# Fitting a small helical binder to a putative pre-16S rRNA nuclease

The surface covered by the binder has two parts: a loop containing several leucines, and a neighboring helical region that displays small side chains alongside charged ones. It belongs to a putative pre-16S rRNA nuclease from the Terrabacteria group, and the sequence shown may be a single domain of that protein.

Target sequence: MLGLDVGDKRIGLALSDPTRFLASGLTVYERTNWRRDVGTITELGRRHGVTGAVIGLPLNLLGEPTDQTGKVRLFGERLAARSGWPIVYFDEALSTVEATERLAAAGVRRAKRRAIVDQAAATIILQRYLDRQRARD

Starting binder, 82 residues: MKKEEWKKILKKDQKEQADYVESLAKKGKEKEIFEMFEFFVEQGVNAEKFIKQLEVLSELDEKSAKTLKKLAKKMKEYVKNQ

Predicted structure:
Amino acid sequence: MLGLDVGDKRIGLALSDPTRFLASGLTVYERTNWRRDVGTITELGRRHGVTGAVIGLPLNLLGEPTDQTGKVRLFGERLAARSGWPIVYFDEALSTVEATERLAAAGVRRAKRRAIVDQAAATIILQRYLDRQRARD
Amino acid sequence: MKKEEWKKILKKDQKEQADYVESLAKKGKEKEIFEMFEFFVEQGVNAEKFIKQLEVLSELDEKSAKTLKKLAKKMKEYVKNQ
């Protein structure tokens, strides 16, 4: 399973193990255009045996949809069309907060945290989704 | 005047809001950030969420870290006294 933290300039990527139990960071993808973006991510996911994706859903501080919410949904629709993957949207509330706290606790220097925080946020989004699915089972 | 700008910022996602706050902190506009916080709380924003976001920014940007940590402490005291 692929986890995505979709931004305007960068997309944080995370990957689950084949049993969908544990999420780990994969990379940060630098965006160019939507067609190349979804093509590259599809190829990367297929290389790792991905069969589905979880995309973090951005909301404002009141918990309401924003213009960015719409952009993320459009990206997800385009990714689904290109890959054939089922796409699940998952609330990304405070995922950047948790990622930053985990990086700090791990001793990652402040300068380096900004470079990898998107990857860490994608990992947290994916892991939260996987944990919720197991609790329902 | 500032309230109309803050209404627009409130409608943006949390990453965009963080970028706006960071830009103000780099310009030394502490008072404006605090006034925006007060406005957001008046509009229903959870004060603790805003403060936590500020603390995260202080851990990501060294130039603004001292300013943002100071503001977070002031905001916590404001909430405590409400």
């Amino acid at each position: 399973m692929l986890g995505l933290d979709v931004g305007d300039k960068r997309i944080g990527l995370a990957l689950s193990d084949p049993t969908r139990f544990l999420a780990s960071g994969l990379t940060v993808y630098e965006r160019t255009n939507w067609r190349r973006d979804v093509g590259t991510i599809t190829e990367l996911g297929r290389r790792h045996g991905v069969t589905g994706a979880v995309i973090g859903l951005p909301l404002n501080l009141l918990g309401e949809p924003t213009d960015q919410t719409g952009k993320v949904r459009l990206f997800g629709e385009r990714l689904a069309a290109r890959s054939g993957w089922p796409i699940v949207y998952f609330d990304e509330a405070l995922s950047t907060v948790e990622a930053t706290e985990r990086l700090a606790a791990a001793g990652v220097r402040r300068a380096k945290r900004r470079a990898i925080v998107d990857q860490a946020a994608a990992t947290i989004i994916l892991q939260r989704y996987l944990d919720r699915q197991r609790a329902r089972d | 005047m500032k309230k109309e700008e803050w209404k627009k910022i409130l409608k943006k996602d949390q990453k965009e809001q963080a970028d706006y706050v960071e830009s103000l902190a780099k310009k030394g506009k502490e008072k404006e950030i605090f006034e925006m916080f007060e406005f957001f709380v008046e509009q229903g924003v959870n004060a603790e969420k805003f403060i936590k976001q500020l603390e995260v920014l202080s851990e990501l940007d060294e130039k603004s870290a001292k300013t943002l940590k100071k503001l977070a402490k002031k905001m916590k005291e404001y909430v405590k006294n409400q």

All structures and binding changes here are computed, reflecting how a model rates each interface, and none is measured. Each design is built from the best one so far, called the reference, and compared with it. Edits are always to the binder. The first reference is the starting sequence, for which the model finds no reliable placement on the target.

## 1. Lys11→Val + Val56→Asn + Leu60→Asp

Once these edits are adopted, the binder is predicted to bind the target more loosely. Helix 1 trades a lysine for a nonpolar valine, while helix 4 trades two hydrophobic side chains for polar ones. Neither design has a dependable pose, so contacts cannot explain the difference. The starting sequence remains the reference.

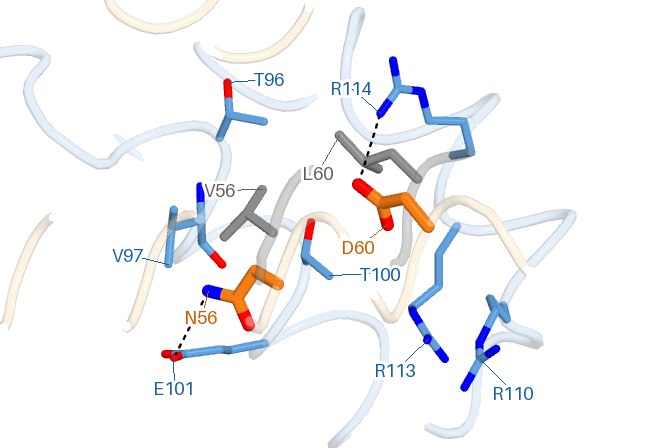
Binder edits Leu60→Asp and Val56→Asn near target Val97, Thr100 and Arg113, with old side chains in gray, new ones in orange and target residues in blue. Here and below, any dashes link polar atoms that lie close in one sampled model; the text goes by what most predictions agree on, which may be fewer bonds.

## 2. Asp13→Pro

For the binder in complex with the target, Asp13→Pro is predicted to enhance affinity. A well-defined pose appears, in which the new proline, in the loop before helix 2, rests against target Pro58 and Thr66.

Proline removes a negative charge, offers a nonpolar ring and restricts the backbone. It plausibly both suits this patch and steadies the adjoining binder residue, Gln14, against the target loop. This design becomes the reference.

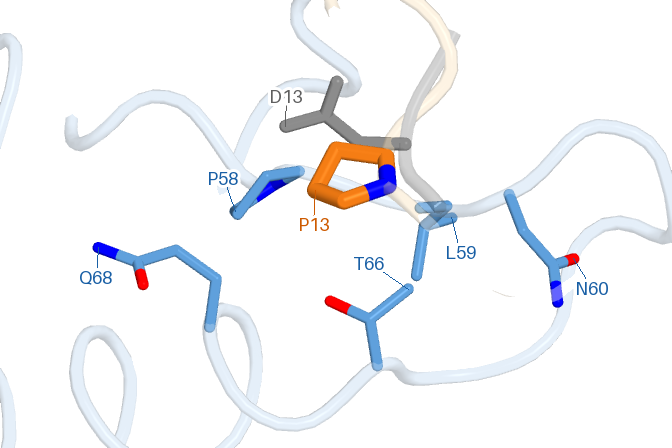
Asp13→Pro beside target Pro58, Thr66 and Gln68.

## 3. Gln14→Met + Gln53→Asp

The predicted verdict on this pair is a greatly impaired binder. In the reference, Gln14 of helix 2 pairs backbone to backbone with target Leu59, hydrogen bonds to the backbone of target Asn60, and lies against target Asn60, Leu61 and Ala93. Gln53 of helix 4 only grazes target Leu61.

The variant has no clear pose. Methionine is about as long as glutamine but lacks its hydrogen-bonding amide, making position 14 the likelier cause, although a new charge beside the target's leucine could also contribute.

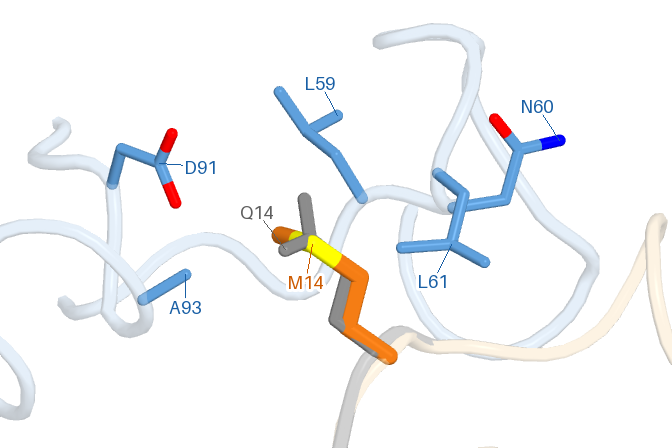
Gln14→Met with target Leu59, Asn60, Leu61 and Ala93.

## 4. Val56→Ile + Leu60→Trp + Asp61→Glu

If tested, this design is expected to come out far behind the reference. On helix 4, Val56 sits against target Val97 and Thr100, and Leu60 nestles among target Thr100, Arg113 and Arg114. Asp61, in the following loop, makes only slight contact with target Arg110 and Arg114.

Each edit keeps the residue's general character while enlarging it, yet the model can no longer place the binder reliably. Crowding is a reasonable inference, particularly from the bulky tryptophan, but the edits are not tested separately.

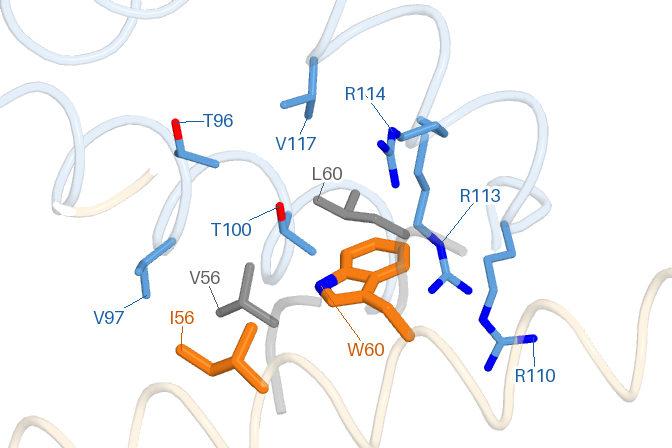
Leu60→Trp and Val56→Ile, overlaid on the reference pose near target Val97, Thr100, Arg113 and Arg114.

## 5. Pro13→Asp + Gln53→Ala

With these edits in place, the binder is predicted to hold the target much more loosely. The proline that meets target Pro58 and Thr66 is gone, as is the glutamine that brushes target Leu61, and the pose becomes uncertain. Design 2 already shows the value of proline over aspartate, so the reversal may be explanation enough. The effect of Ala53 is unknown.

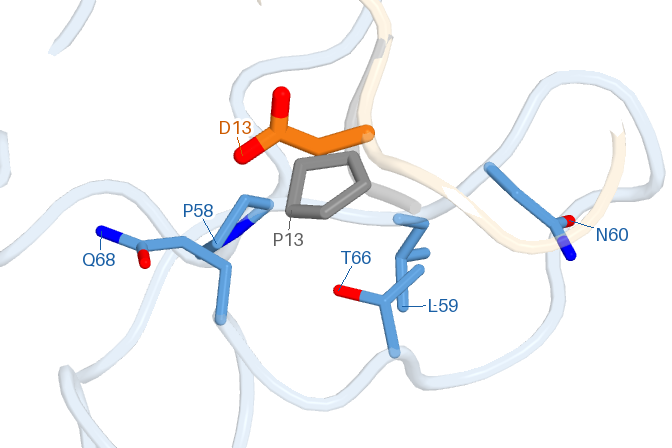
Pro13→Asp near target Pro58 and Thr66.

## 6. Lys12→Leu + Leu60→Glu + Ala65→Val

In the modelled complex, this combination sharply reduces affinity and leaves no settled pose. In the reference, loop residue Lys12 only skims target Leu59, Asn60 and Thr66, and Ala65 of helix 5 only skims target Arg110. Leu60 is the most engaged of the three.

Glutamate might seem a natural partner for target Arg113 and Arg114. However, an arginine's charged tip sits on a hydrocarbon stem, which a leucine can cover. Losing that nonpolar packing may account for the result.

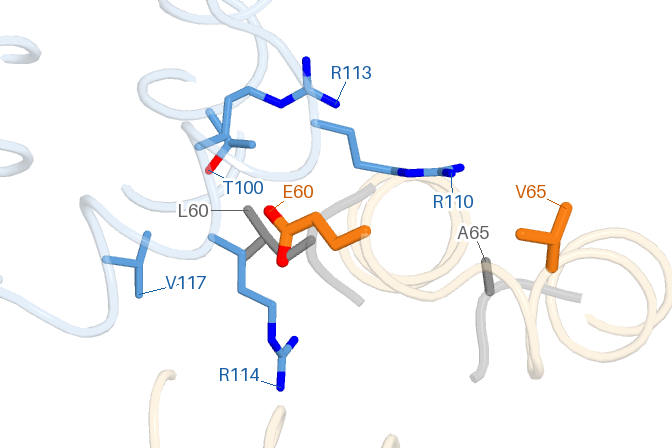
Leu60→Glu and Ala65→Val with target Thr100, Arg110, Arg113 and Arg114.

## 7. Ile9→Leu + Pro13→Asp + Glu38→Leu

The model's verdict here is an impaired binder. Neither Ile9 in helix 1 nor Glu38 in helix 3 touches the target consistently, whereas Pro13 lies against its loop. The variant cannot be positioned with confidence. Removing the proline is the simplest explanation, and the new leucines do not make up for it.

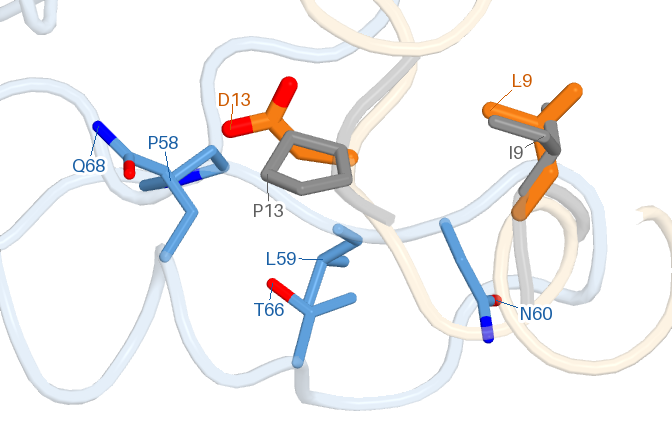
Pro13→Asp and Ile9→Leu, shown with target Pro58, Asn60 and Thr66.

## 8. Leu10→Thr + Lys49→Thr + Val56→Gln

Put to the test, this design is predicted to fall behind the reference. Leu10 of helix 1 packs against target Leu62 and hydrogen bonds through its backbone to target Asn60. On helix 4, Lys49 lightly touches target Leu61, and Val56 covers target Val97 and Thr100.

No reliable pose survives. Polar replacements at positions 10 and 56 probably weaken hydrophobic packing on both parts of the site, though their shares cannot be separated.

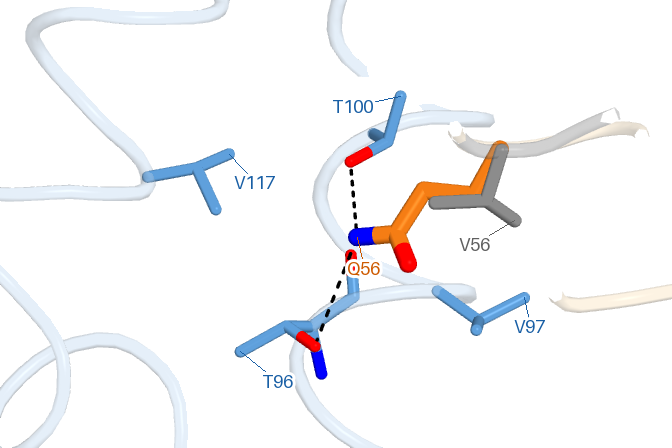
Val56→Gln facing target Thr96, Val97 and Thr100.

## 9. Pro13→Asp + Gln14→Tyr

Once this pair is adopted, predicted binding is much looser. The edits replace the adjacent residues that follow the target loop, Pro13 at target Pro58 and Gln14 at target Leu59 through Leu61, and the model finds no firm placement. A rigid aromatic ring is unlikely to reproduce glutamine's hydrogen bonding, but the simultaneous loss of proline prevents a separate judgment of tyrosine.

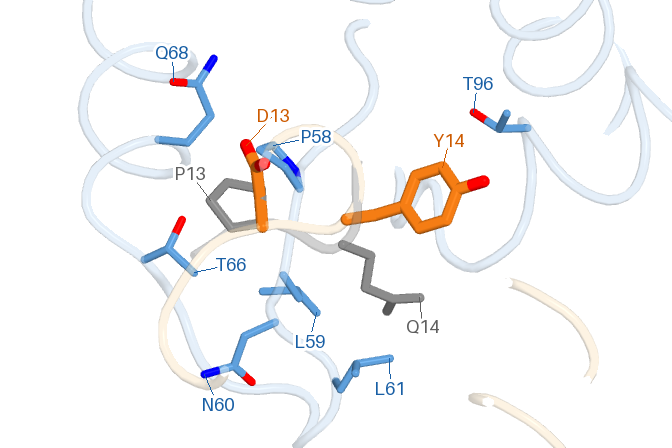
Gln14→Tyr and Pro13→Asp beside target Pro58, Leu59, Asn60 and Leu61.

## 10. Leu10→Phe + Glu59→Val + Glu62→Lys

For the complex, these edits amount to a large predicted loss of affinity. In the reference, Glu59 of helix 4 forms salt bridges with target Arg110 and Arg113, and its backbone hydrogen bonds to the latter. Glu62 of helix 5 lies against target Arg110 and pairs with its charge.

The variant has no trustworthy pose. Valine removes one negative charge and lysine reverses another, which probably makes the approach to the arginines less favorable. The larger phenylalanine may also fit poorly where Leu10 meets target Leu62.

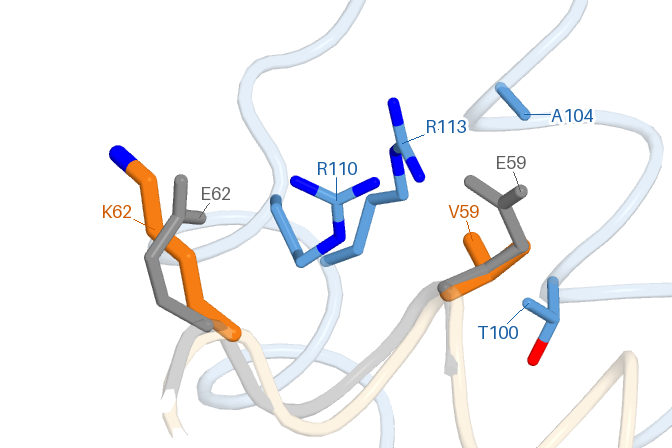
Glu59→Val and Glu62→Lys, overlaid on the reference pose near target Arg110 and Arg113.

## 11. Asn46→Lys + Asp61→Asn + Lys73→Glu

The computed verdict on this design is an improved binder. Loop position 46 and position 73 in helix 5 make no lasting target contact before or after. Asn61 brushes target Arg110 and Arg114 just as aspartate does, and binder Phe50 loses its packing against target Leu61.

These contacts do not explain the gain, and no single edit can take the credit. All three are carried forward in the new reference.

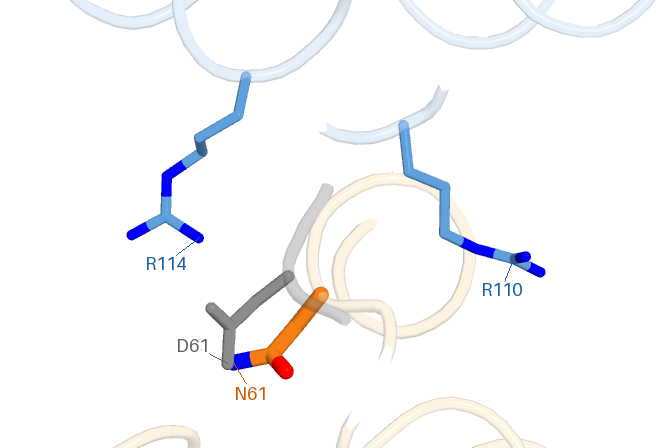
Asp61→Asn near target Arg110 and Arg114.

## 12. Glu59→Asp

If Glu59→Asp is tested, it is expected to trail the reference. Aspartate keeps the backbone hydrogen bond to target Arg113 and packs against target Thr100, but the salt bridges to target Arg110 and Arg113 disappear. Elsewhere, binder Gln17 loses its hydrogen bond to the backbone of target Leu61, and binder Lys69 no longer sits near the like charge of target Arg110.

The edit preserves charge and shortens the side chain by one carbon, which suggests that reach matters at position 59. Glutamate stays.

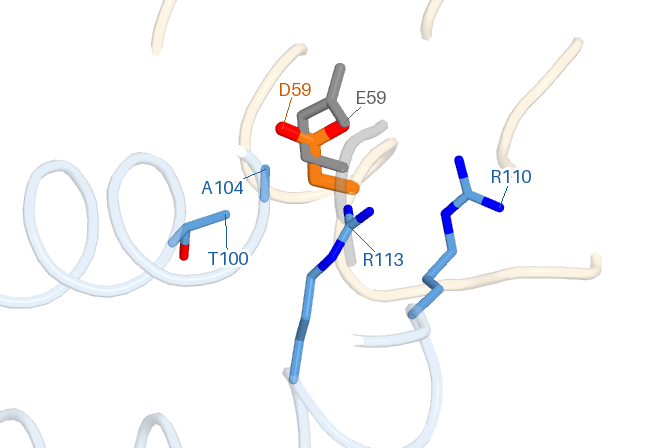
Glu59→Asp among target Thr100, Arg110 and Arg113.

## 13. Gln17→Asn + Phe50→Tyr + Lys69→Asp

With these edits adopted, the binder is predicted to bind less tightly. On helix 2, the shorter Asn17 still packs against target Leu61 but loses glutamine's hydrogen bond to its backbone. On helix 4, Tyr50 meets that leucine more fully than phenylalanine does. On helix 5, Asp69 removes a positive charge near target Arg110 without forming a steady contact.

Binder Leu10 also gains packing against target Leu61 while losing its backbone bond to target Asn60. The added packing and relieved repulsion may be too little to offset the lost hydrogen bonds.

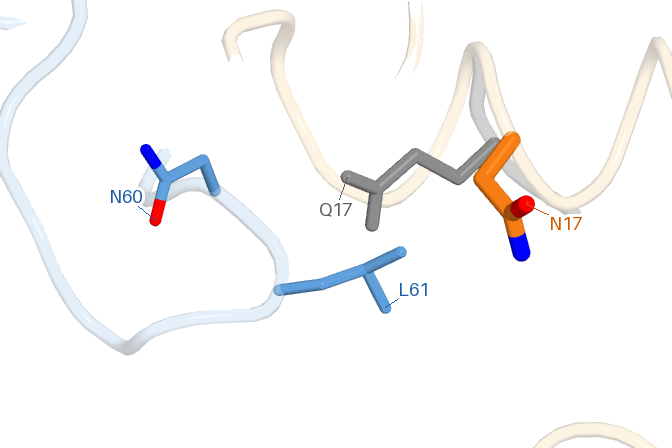
Gln17→Asn beside target Asn60 and Leu61.

## 14. Phe50→Leu + Glu62→Gln + Lys69→Val

This combination is computed to reduce affinity. Leu50 packs against target Leu61, and Val69 removes the like charge near target Arg110, but the neutral Gln62 keeps only a glancing contact with that arginine.

Other binder residues respond. Glu59 loses its salt bridge to target Arg110, and Leu10 and Gln17 lose their hydrogen bonds to the target loop. In exchange, Leu10 packs against target Leu61 and Lys11 pairs with target Glu64. A weaker hold on target Arg110 and fewer bonds to the loop are both plausible causes.

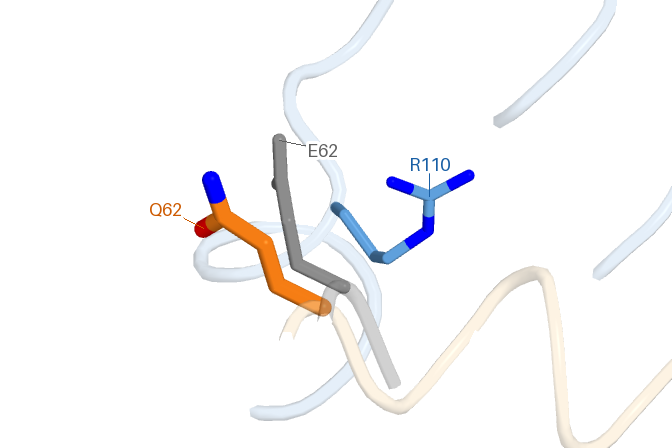
Glu62→Gln next to target Arg110.

## 15. Val45→Ile + Gln53→Val

The predicted verdict is a severely impaired binder. Val45, in the loop before helix 4, packs against target Leu61 and Leu62, while Gln53 lies at the edge of target Leu61. After the edits, the pose is no longer well defined.

Isoleucine adds only one carbon, but a snug hydrophobic contact may have no room for it. Alternatively, the β-branched valine at position 53 may unsettle helix 4. The pair does not distinguish these possibilities.

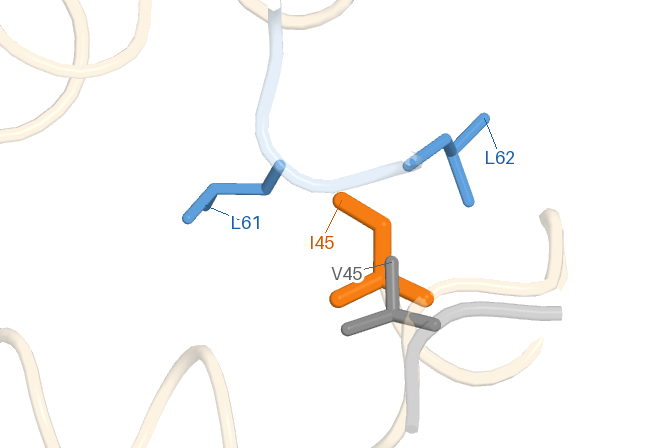
Val45→Ile with target Leu61 and Leu62.

## 16. Lys8→Glu + Pro13→Asp + Asn61→Asp

In a comparison, this design is predicted to finish well behind the reference. Position 8 in helix 1 stays clear of the target, and position 61 still just brushes the target's arginines. Pro13 packs against target Pro58, Thr66 and Gln68 in this reference, whereas Asp13 loses Thr66.

Binder Gln14 also loses contact with target Ala93, and Gln17 loses its hydrogen bond to target Leu61. A new salt bridge from binder Lys15 to target Asp5 does not compensate. The pattern fits the idea that proline helps seat the start of helix 2, although the other edits may add to the loss.

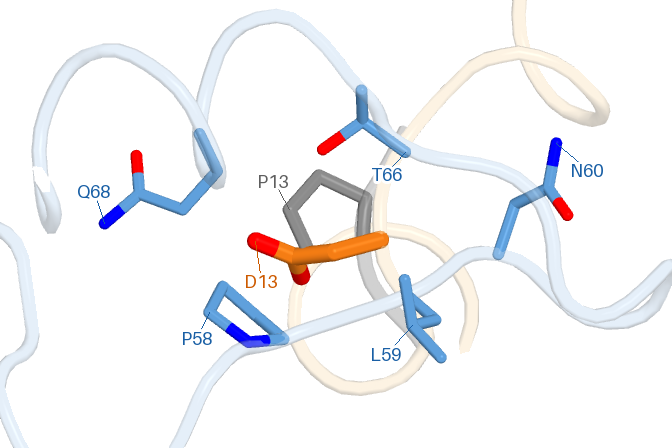
Pro13→Asp with target Pro58, Thr66 and Gln68.

## 17. Gln17→Thr + Glu59→Met

Once these edits are made, the binder is predicted to bind the target more tightly. Thr17 keeps the packing against target Leu61 but not the hydrogen bond. Met59 gives up the salt bridges to target Arg110 and Arg113, retains the backbone bond to Arg113, and packs against target Thr100 and Glu101. Binder Leu10 loses its bond to target Asn60, and Lys69 is no longer close to target Arg110.

Those salt bridges and lost hydrogen bonds are evidently dispensable in this setting. Methionine's long, flexible side chain may supply useful packing that the shorter aspartate and valine cannot, though Thr17 could share the credit. Both edits enter the reference.

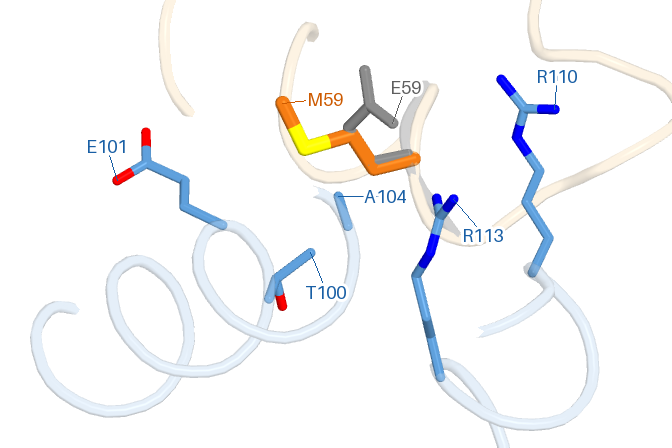
Glu59→Met among target Thr100, Glu101, Arg110 and Arg113.

## 18. Pro13→Asp + Met59→Glu

For the bound complex, this double reversal is predicted to lower affinity. Asp13 touches target Pro58 but loses Thr66. Glu59 regains its salt bridges to target Arg110 and Arg113 at the cost of packing against target Thr100 and Glu101, and binder Lys69 again approaches the like charge of Arg110. Because removing proline could explain the decline by itself, this design does not isolate methionine's contribution.

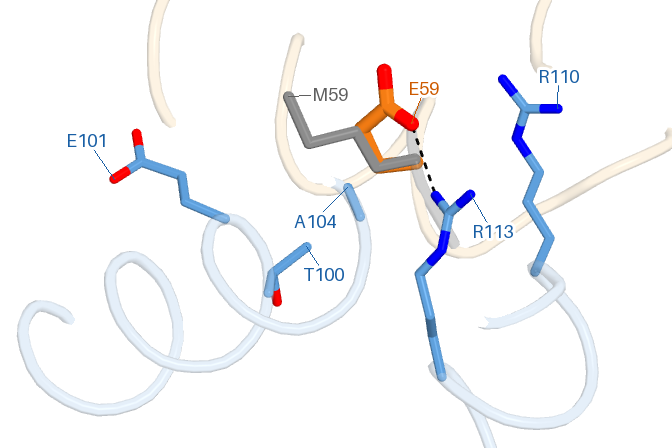
Met59→Glu with target Thr100, Glu101, Arg110 and Arg113.

## 19. Ala65→Phe

The modelled verdict on Ala65→Phe is a roughly equivalent binder. Where alanine on helix 5 hardly reaches target Arg110, phenylalanine packs against it, but binder Glu62 loses its salt bridge to the same residue. Aromatic rings are good partners for arginine, so one favorable contact may simply replace another. The reference keeps alanine.

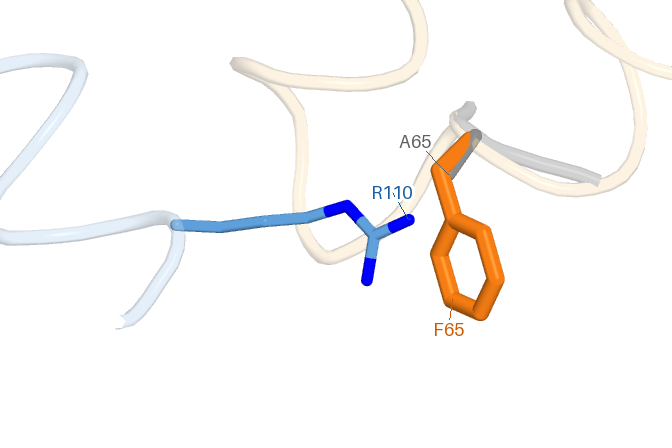
Ala65→Phe beside target Arg110.

## The resulting binder

The best overall is design 17, which carries Asp13→Pro + Gln17→Thr + Asn46→Lys + Glu59→Met + Asp61→Asn + Lys73→Glu. It has a confidently modelled interface and is predicted to bind far better than the starting sequence.

Final binder: MKKEEWKKILKKPQKETADYVESLAKKGKEKEIFEMFEFFVEQGVKAEKFIKQLEVLSMLNEKSAKTLKKLAEKMKEYVKNQ

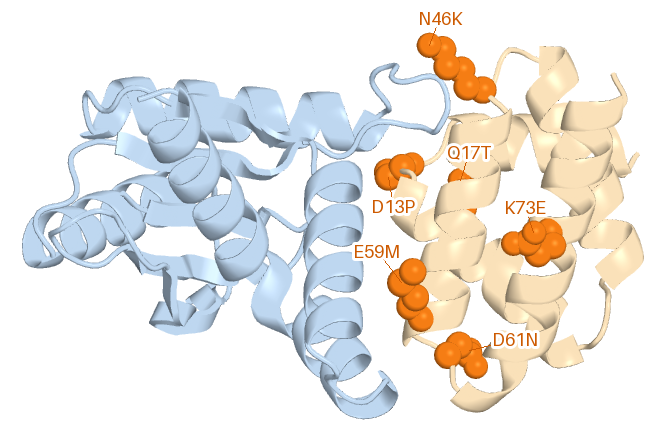
The complete final complex, with the target in pale blue, the binder in pale orange and side chains that differ from the start as orange spheres.

## What the target asks of a binder

At the target loop, the predictions favor proline at binder position 13, the only edit that improves a design on its own. Beside it, Gln14 supplies hydrogen bonds to the loop's backbone. Target Leu61 and Leu62 are covered by binder Leu10, Thr17, Phe40, Val45 and Lys49, with Lys49 also bonding to the backbone of Leu61. Close, largely nonpolar packing appears to suit this patch.

On the target's helical surface, the predictions favor moderately sized hydrophobic residues at binder positions 56 and 60. Val56 meets target Val97 and Thr100, and Leu60 meets target Thr100, Arg113, Arg114 and Val117. Position 59 appears to need a long side chain, with methionine in the best design and glutamate preferred to aspartate. The binder's backbone at Ser58 and Met59 hydrogen bonds to target Arg110 and Arg113, respectively. Complementary charges surround this packing: binder Glu22 with target Arg114, binder Lys52 with target Glu101, and binder Glu62 with target Arg110.

The predictions most clearly discourage aspartate at binder positions 13 and 59. Less certainly, because the edits come in groups, they discourage replacing Gln14 or Gln53, enlarging residues 10, 45, 56 or 60, making 10, 56 or 60 polar, and removing the negative charge at 62.